# Side-chain replacements in a nanobody against an HMA domain-containing protein

Target, an HMA domain-containing protein from Chitinophagaceae: MHILVFKTNLEDMGLVHHAGRLLNPMSGIHRWNVDLHDNDNILRIEADLLVSPRQVEHLLQSAGFECEELAD

Starting nanobody: EVQLVESGGGVVQPGGSLRLSCAASGFTISTDVMYWYRQAAGIERELIATITTSRYIKYVDSVKGRFTISRDNSENTMYLQMNSLRAEDTGLYYCARLLWGGSNERYWGQGTLVTVSS

The site centred on the target's strand from Arg31 to Val34 and neighbouring Arg44, flanked by an acidic loop (Asp35 to Asp40) and a hydrophobic patch (Ile3, Val5, Ile42, Leu70). Numbering is sequential along each chain, and every replacement is in the binder. All structures and binding effects were computed, not measured.

Round 1. With threonine 52 changed to glutamine and tryptophan 100 to lysine, binding was predicted to weaken greatly. Trp100 in CDR3 had rested against target Arg31, Trp32, Asn33 and Arg44, while Thr52 in CDR2 only grazed the surface. No reliable pose emerged. Lysine may have been repelled by the arginines, although its effect was not isolated.

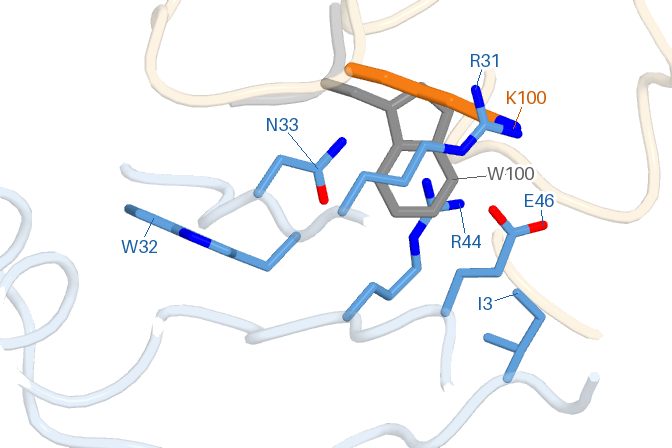
Tryptophan 100 to lysine on the earlier pose near target Arg31, Trp32 and Arg44, with the old side chain gray, the new orange and target residues blue. Throughout, dashed lines are the polar contacts of just the one model drawn; the text follows the consensus of the predictions, so the two can differ.

Round 2. Aspartate 32 to glutamate made the binder hold the target about equally well in the model. The longer CDR1 side chain brushed target Arg31 as well as Arg44, but formed no salt bridge. It was not kept.

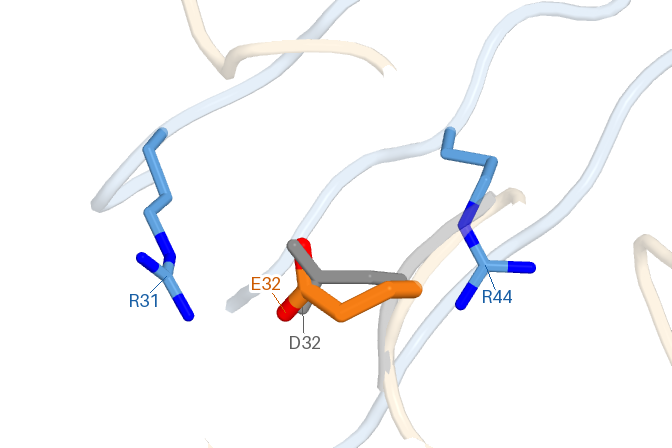
Aspartate 32 to glutamate, with target Arg31 and Arg44.

Round 3. When introduced into this binder, glycine 101 to valine impaired predicted binding. Gly101 in CDR3 had shared a backbone-to-backbone hydrogen bond with target Trp32, whereas valine made no lasting contact. A branched residue probably could not adopt the shape this pairing needed.

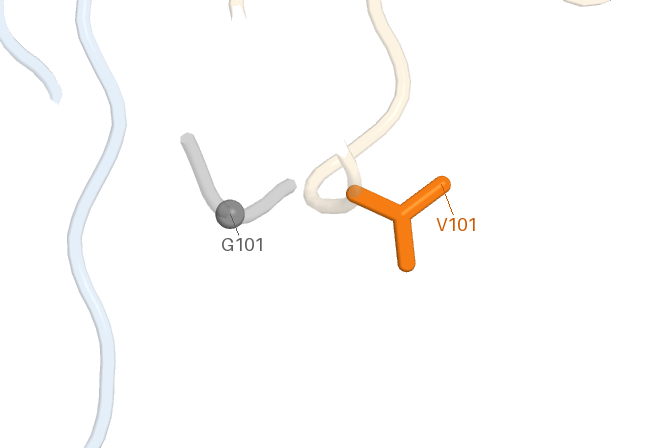
Glycine 101 to valine, with the old binder laid onto the new pose.

Round 4. Threonine 31 to glycine with asparagine 104 to aspartate was expected to render the binder less potent than the running best. In CDR1, position 31 lost its packing against target Ile3 and its backbone hydrogen bond to Arg44. In CDR3, position 104 traded target Leu36 for His37 and brought a negative charge near Asp35. Either change could have been responsible.

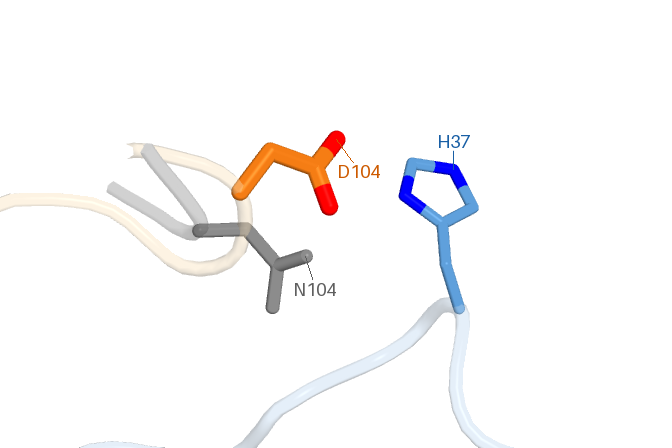
Asparagine 104 to aspartate beside target His37, with the old binder laid onto the new pose.

Round 5. When tyrosine 56 to phenylalanine and arginine 97 to tyrosine were applied, modelled binding weakened. Position 56 in CDR2 slipped off target Leu70. Replacing Arg97 in CDR3 removed a like charge near target Arg31, but the tyrosine found no stable partner, and any relief was apparently outweighed.

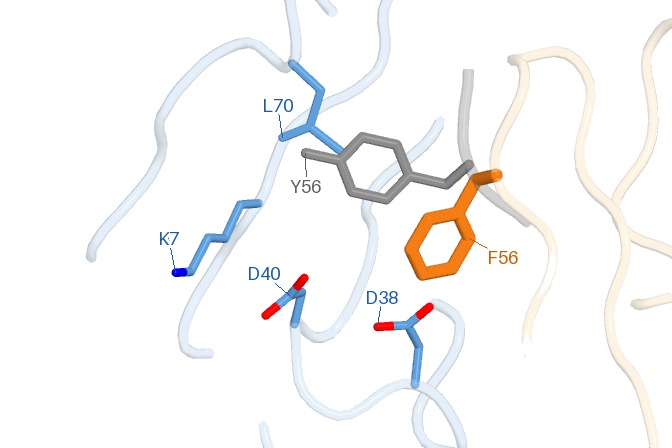
Tyrosine 56 to phenylalanine, with target Asp38, Asp40 and Leu70.

Round 6. Valine 33 to phenylalanine made the nanobody a worse predicted binder. The ring kept this CDR1 position against target Arg44 and also reached Val5 and Ile42. However, binder Thr31, Tyr35 and Lys58 each lost a contact while others formed, suggesting that the bulk shifted the interface.

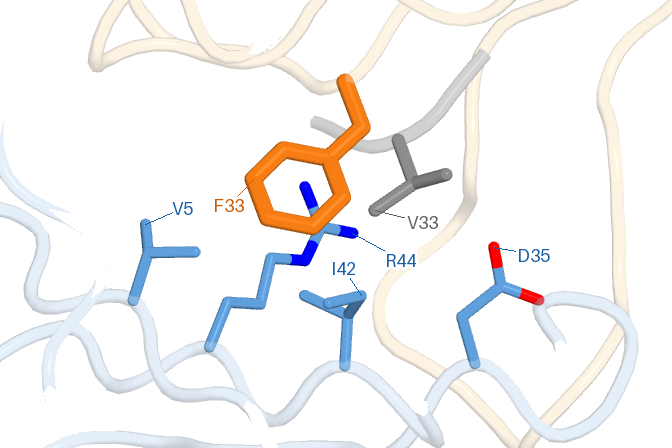
Valine 33 to phenylalanine, with target Val5, Ile42 and Arg44.

Round 7. Introduced together, aspartate 32 to lysine and asparagine 104 to glutamate severely impaired computed binding. The complex could not be placed with confidence. Judging from the earlier pose, both risked repulsion, lysine near target Arg44 and glutamate near target Asp35.

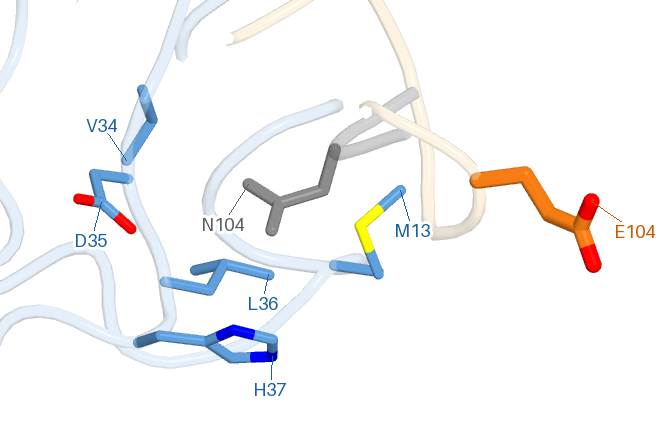
Asparagine 104 to glutamate on the earlier pose, with target Asp35, Leu36 and His37.

Round 8. Tyrosine 35 to leucine with arginine 106 to serine was predicted to leave the binder far less potent than the running best. Tyr35 in CDR1 had hydrogen-bonded to target Asp35. Arg106 in CDR3 had formed a salt bridge with that aspartate and a hydrogen bond with target His37. No dependable pose remained, plausibly because this grip on the acidic loop was gone.

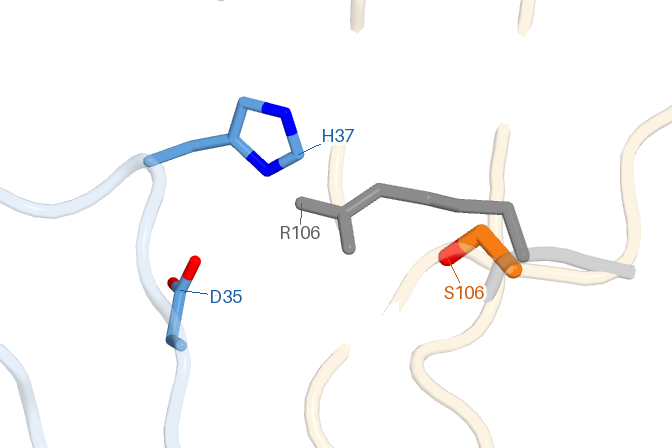
Arginine 106 to serine, with target Asp35 and His37.

Round 9. With tyrosine 56 changed to arginine and glycine 102 to phenylalanine, binding was expected to stay about the same. Arg56 formed salt bridges with target Asp38 and Asp40 while lying against Ile42 and Leu70. Phe102 in CDR3 covered target Val16, Trp32 and Asn33. Binder Lys58 lost contacts with target Asp38 and Asn39, perhaps offsetting the gains, and the pair was not kept.

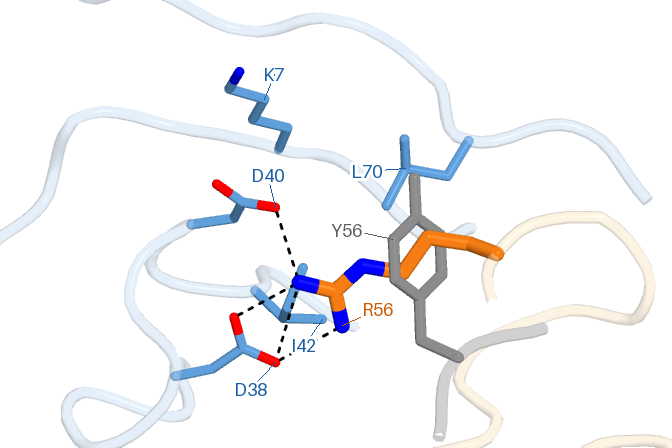
Tyrosine 56 to arginine, with target Asp38, Asp40, Ile42 and Leu70.

Round 10. Aspartate 32 to lysine, tyrosine 35 to arginine and arginine 55 to alanine made modelled binding far worse. Arg55 in CDR2 had hydrogen-bonded to the backbone of target Asp72, which alanine's side chain cannot do, and lysine again risked repulsion from target Arg44. Without a trustworthy pose, the cause stayed uncertain.

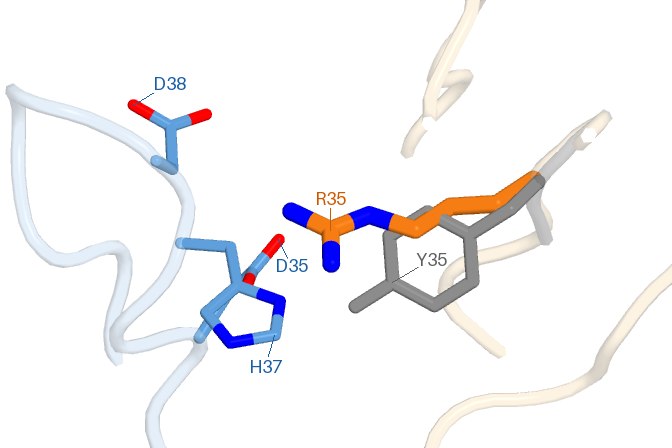
Tyrosine 35 to arginine on the earlier pose, with target Asp35, His37 and Asp38.

Round 11. In this binder, threonine 31 to aspartate, valine 33 to tryptophan and glycine 101 to aspartate sharply impaired predicted binding. The model settled on no clear arrangement. A large ring at 33 and the loss of Gly101 had each been unfavourable alone, making those the likelier causes.

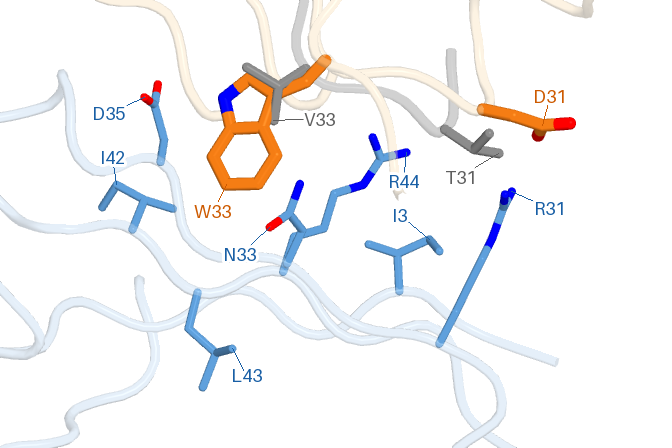
Valine 33 to tryptophan and threonine 31 to aspartate, with target Ile3, Ile42 and Arg44.

Round 12. Aspartate 32 to glutamate, valine 33 to threonine and threonine 52 to tyrosine were expected to render the binder more potent than the running best. Tyr52 hydrogen-bonded to target Asp35 and Asp38 and lay against Ile42, its hydroxyl and ring seemingly suited to this border between acidic and hydrophobic surfaces. Glu32 formed a salt bridge with target Arg44, which Thr33 only skimmed. Glutamate alone had changed little, but the individual shares here were unresolved. All three were carried forward.

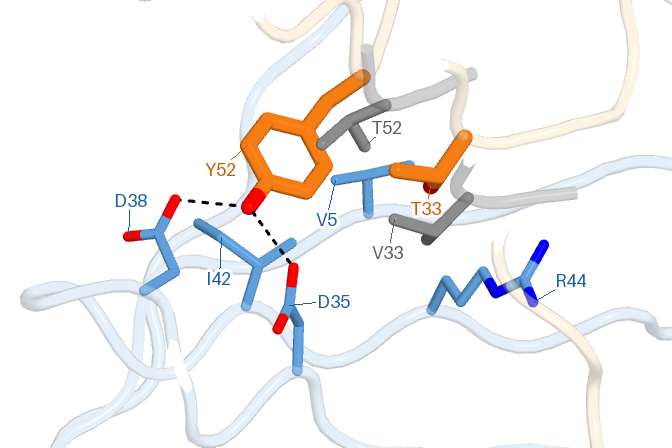
Threonine 52 to tyrosine and valine 33 to threonine, with target Asp35, Asp38, Ile42 and Arg44.

Round 13. When tyrosine 35 to threonine was applied, computed binding strengthened. The position gave up its hydrogen bond to target Asp35, but the binder's framework Tyr37 gained one to target His37. Binder Thr31 regained its backbone bond to target Arg44, lost in the previous round, and binder Glu32 moved its salt bridge to target Arg31. The smaller residue may have let its neighbours settle, and it joined the running best.

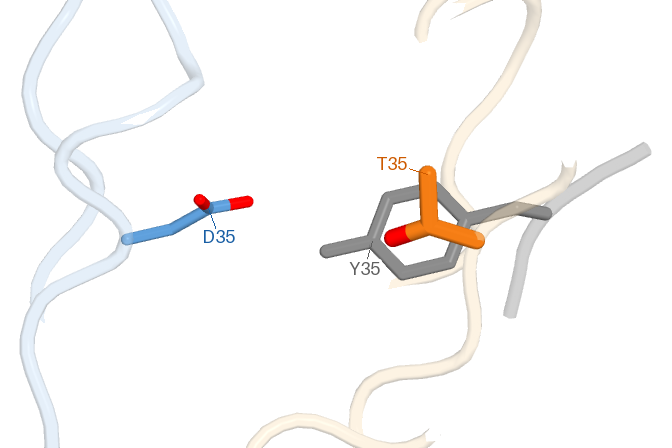
Tyrosine 35 to threonine, with target Asp35.

Round 14. Tryptophan 100 to tyrosine made the binder hold the target less well in the prediction. Tyrosine hydrogen-bonded to target Arg31, Arg44 and Glu46, but no longer packed against the last two. The broad indole surface was apparently worth more than the added polar bonds.

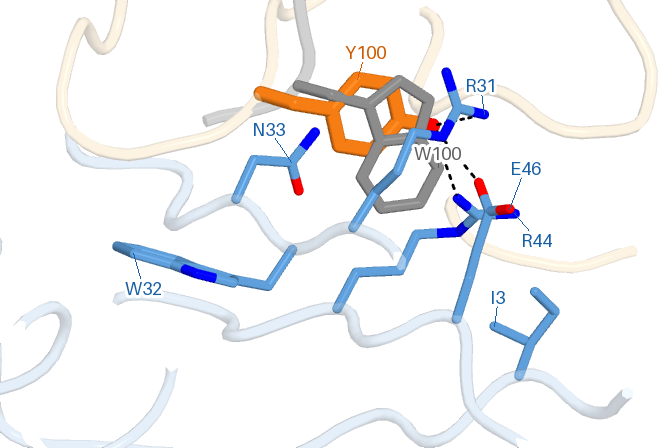
Tryptophan 100 to tyrosine, with target Arg31, Arg44 and Glu46.

Round 15. Introduced as a pair, tryptophan 100 to tyrosine and asparagine 104 to tyrosine greatly impaired modelled binding. No convincing pose was found. Asn104 had hydrogen-bonded to the backbone of target Val34 and Leu36. Since Tyr100 alone cost less, exchanging that compact amide for a ring probably added to the damage.

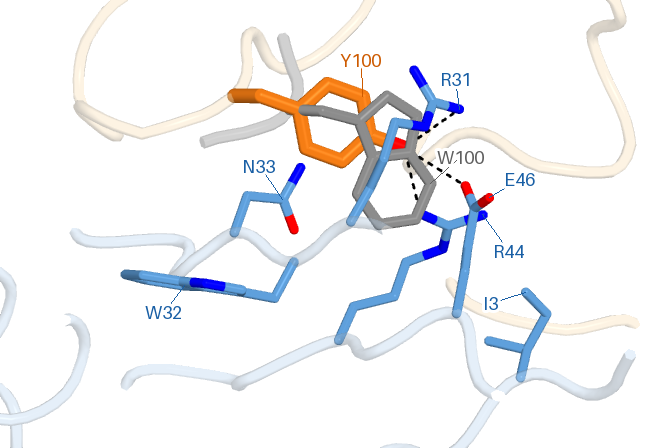
Tryptophan 100 to tyrosine, with target Arg31, Trp32, Asn33 and Arg44.

Round 16. Threonine 31 to aspartate with arginine 55 to tyrosine was predicted to make the binder more potent than the running best. Asp31 kept the backbone bond to target Arg44. Position 55 gave up a salt bridge with target Asp72 but lay against both Ala71 and Asp72. Binder Thr33 and Tyr52 gained contacts with target Arg44, and binder Tyr56 with target Ile42, suggesting a closer overall fit. Both replacements were kept, their contributions unseparated.

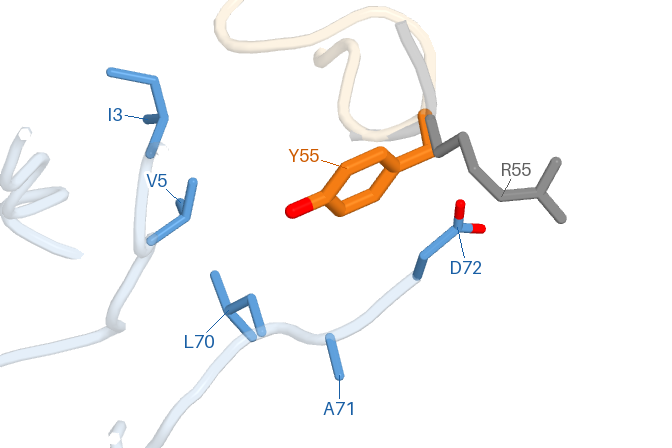
Arginine 55 to tyrosine, with target Leu70, Ala71 and Asp72.

Round 17. With threonine 33 changed to serine, tyrosine 56 to isoleucine and leucine 99 to histidine, binding was expected to weaken greatly. Thr33 had hydrogen-bonded to target Arg44, Tyr56 had covered target Ile42 and Leu70, and the backbone of Leu99 in CDR3 had bonded to target Asn33. No reliable pose showed which change mattered most.

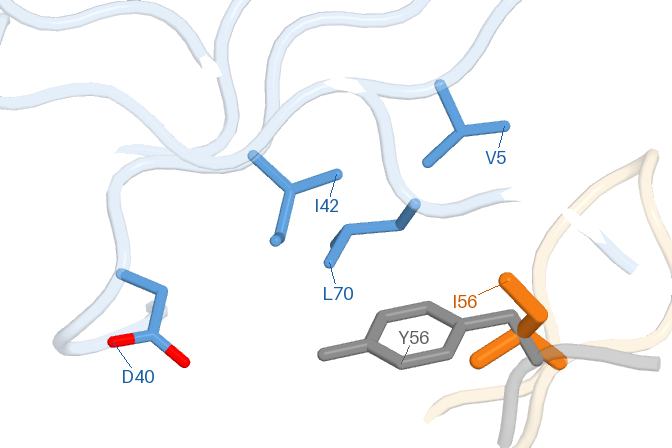
Tyrosine 56 to isoleucine on the earlier pose, with target Ile42 and Leu70.

Round 18. Glycine 101 to alanine with serine 103 to asparagine made the nanobody a far worse predicted binder. Position 103 only brushed target Met13 before and after, whereas Ala101 lost the backbone bond to target Trp32. This echoed the valine result and suggested that even a methyl group was too much.

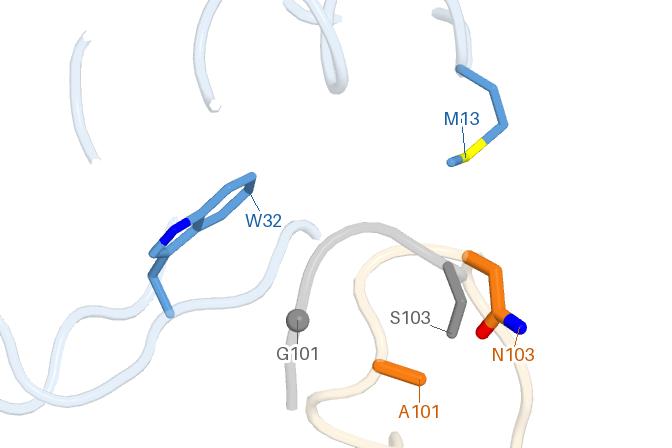
Glycine 101 to alanine and serine 103 to asparagine, with target Met13 and Trp32.

Round 19. Tyrosine 55 to tryptophan with arginine 106 to threonine left the binder far less potent than the running best in the model. Trp55 extended its packing to target Val5 and Leu70, but Thr106 lost the salt bridge to target Asp35 and the hydrogen bond to His37. As in round 8, losing Arg106 was the likely cause, though it was never replaced alone.

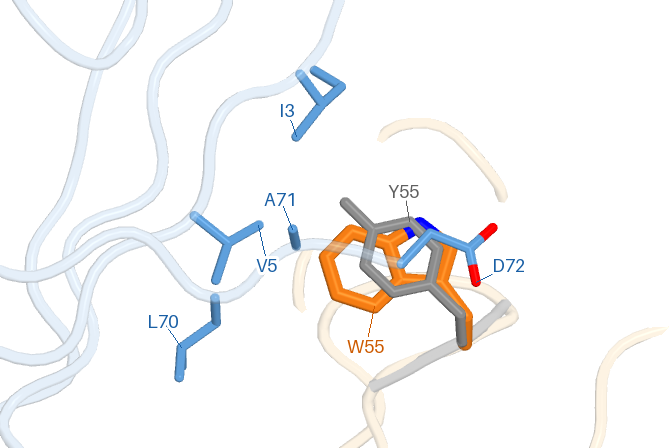
Tyrosine 55 to tryptophan, with target Val5, Leu70, Ala71 and Asp72.

The best design came from round 16 and carried Asp31, Glu32, Thr33, Thr35, Tyr52 and Tyr55. It had a confidently modelled interface and was predicted to bind far better than the starting nanobody.

Final sequence: EVQLVESGGGVVQPGGSLRLSCAASGFTISDETMTWYRQAAGIERELIATIYTSYYIKYVDSVKGRFTISRDNSENTMYLQMNSLRAEDTGLYYCARLLWGGSNERYWGQGTLVTVSS

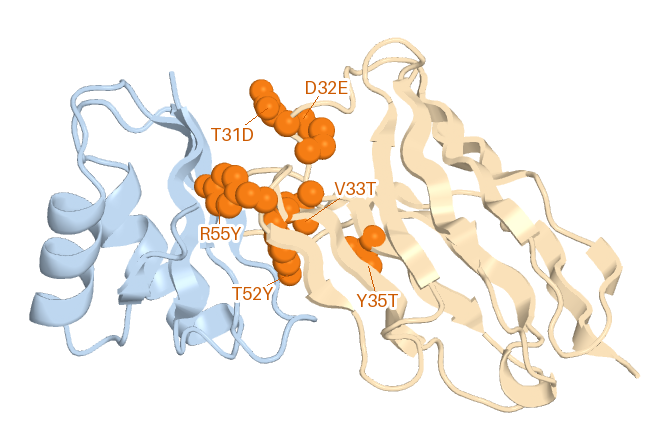
The final complex, with the target pale blue, the binder pale orange and side chains that differ from the start as orange spheres.

Along the target's strand, the predictions favoured a CDR3 with tryptophan at 100 for broad packing, and backbone hydrogen bonds from Leu99 and Gly101. At the acidic loop, they favoured a binder offering positive charges at Lys58 and Arg106, a compact neutral amide at Asn104, and hydrogen-bonding tyrosines at 37 and 52. Binder tyrosines at 55 and 56 suited target Leu70 to Asp72, while CDR1 fared best with acidic residues at 31 and 32 and small threonines at 33 and 35.

The predictions argued against adding a side chain at binder position 101 or a large ring at 33. Less directly, from combined replacements, they also disfavoured lysine at 32, acidic or bulky residues at 104, and the loss of Arg106.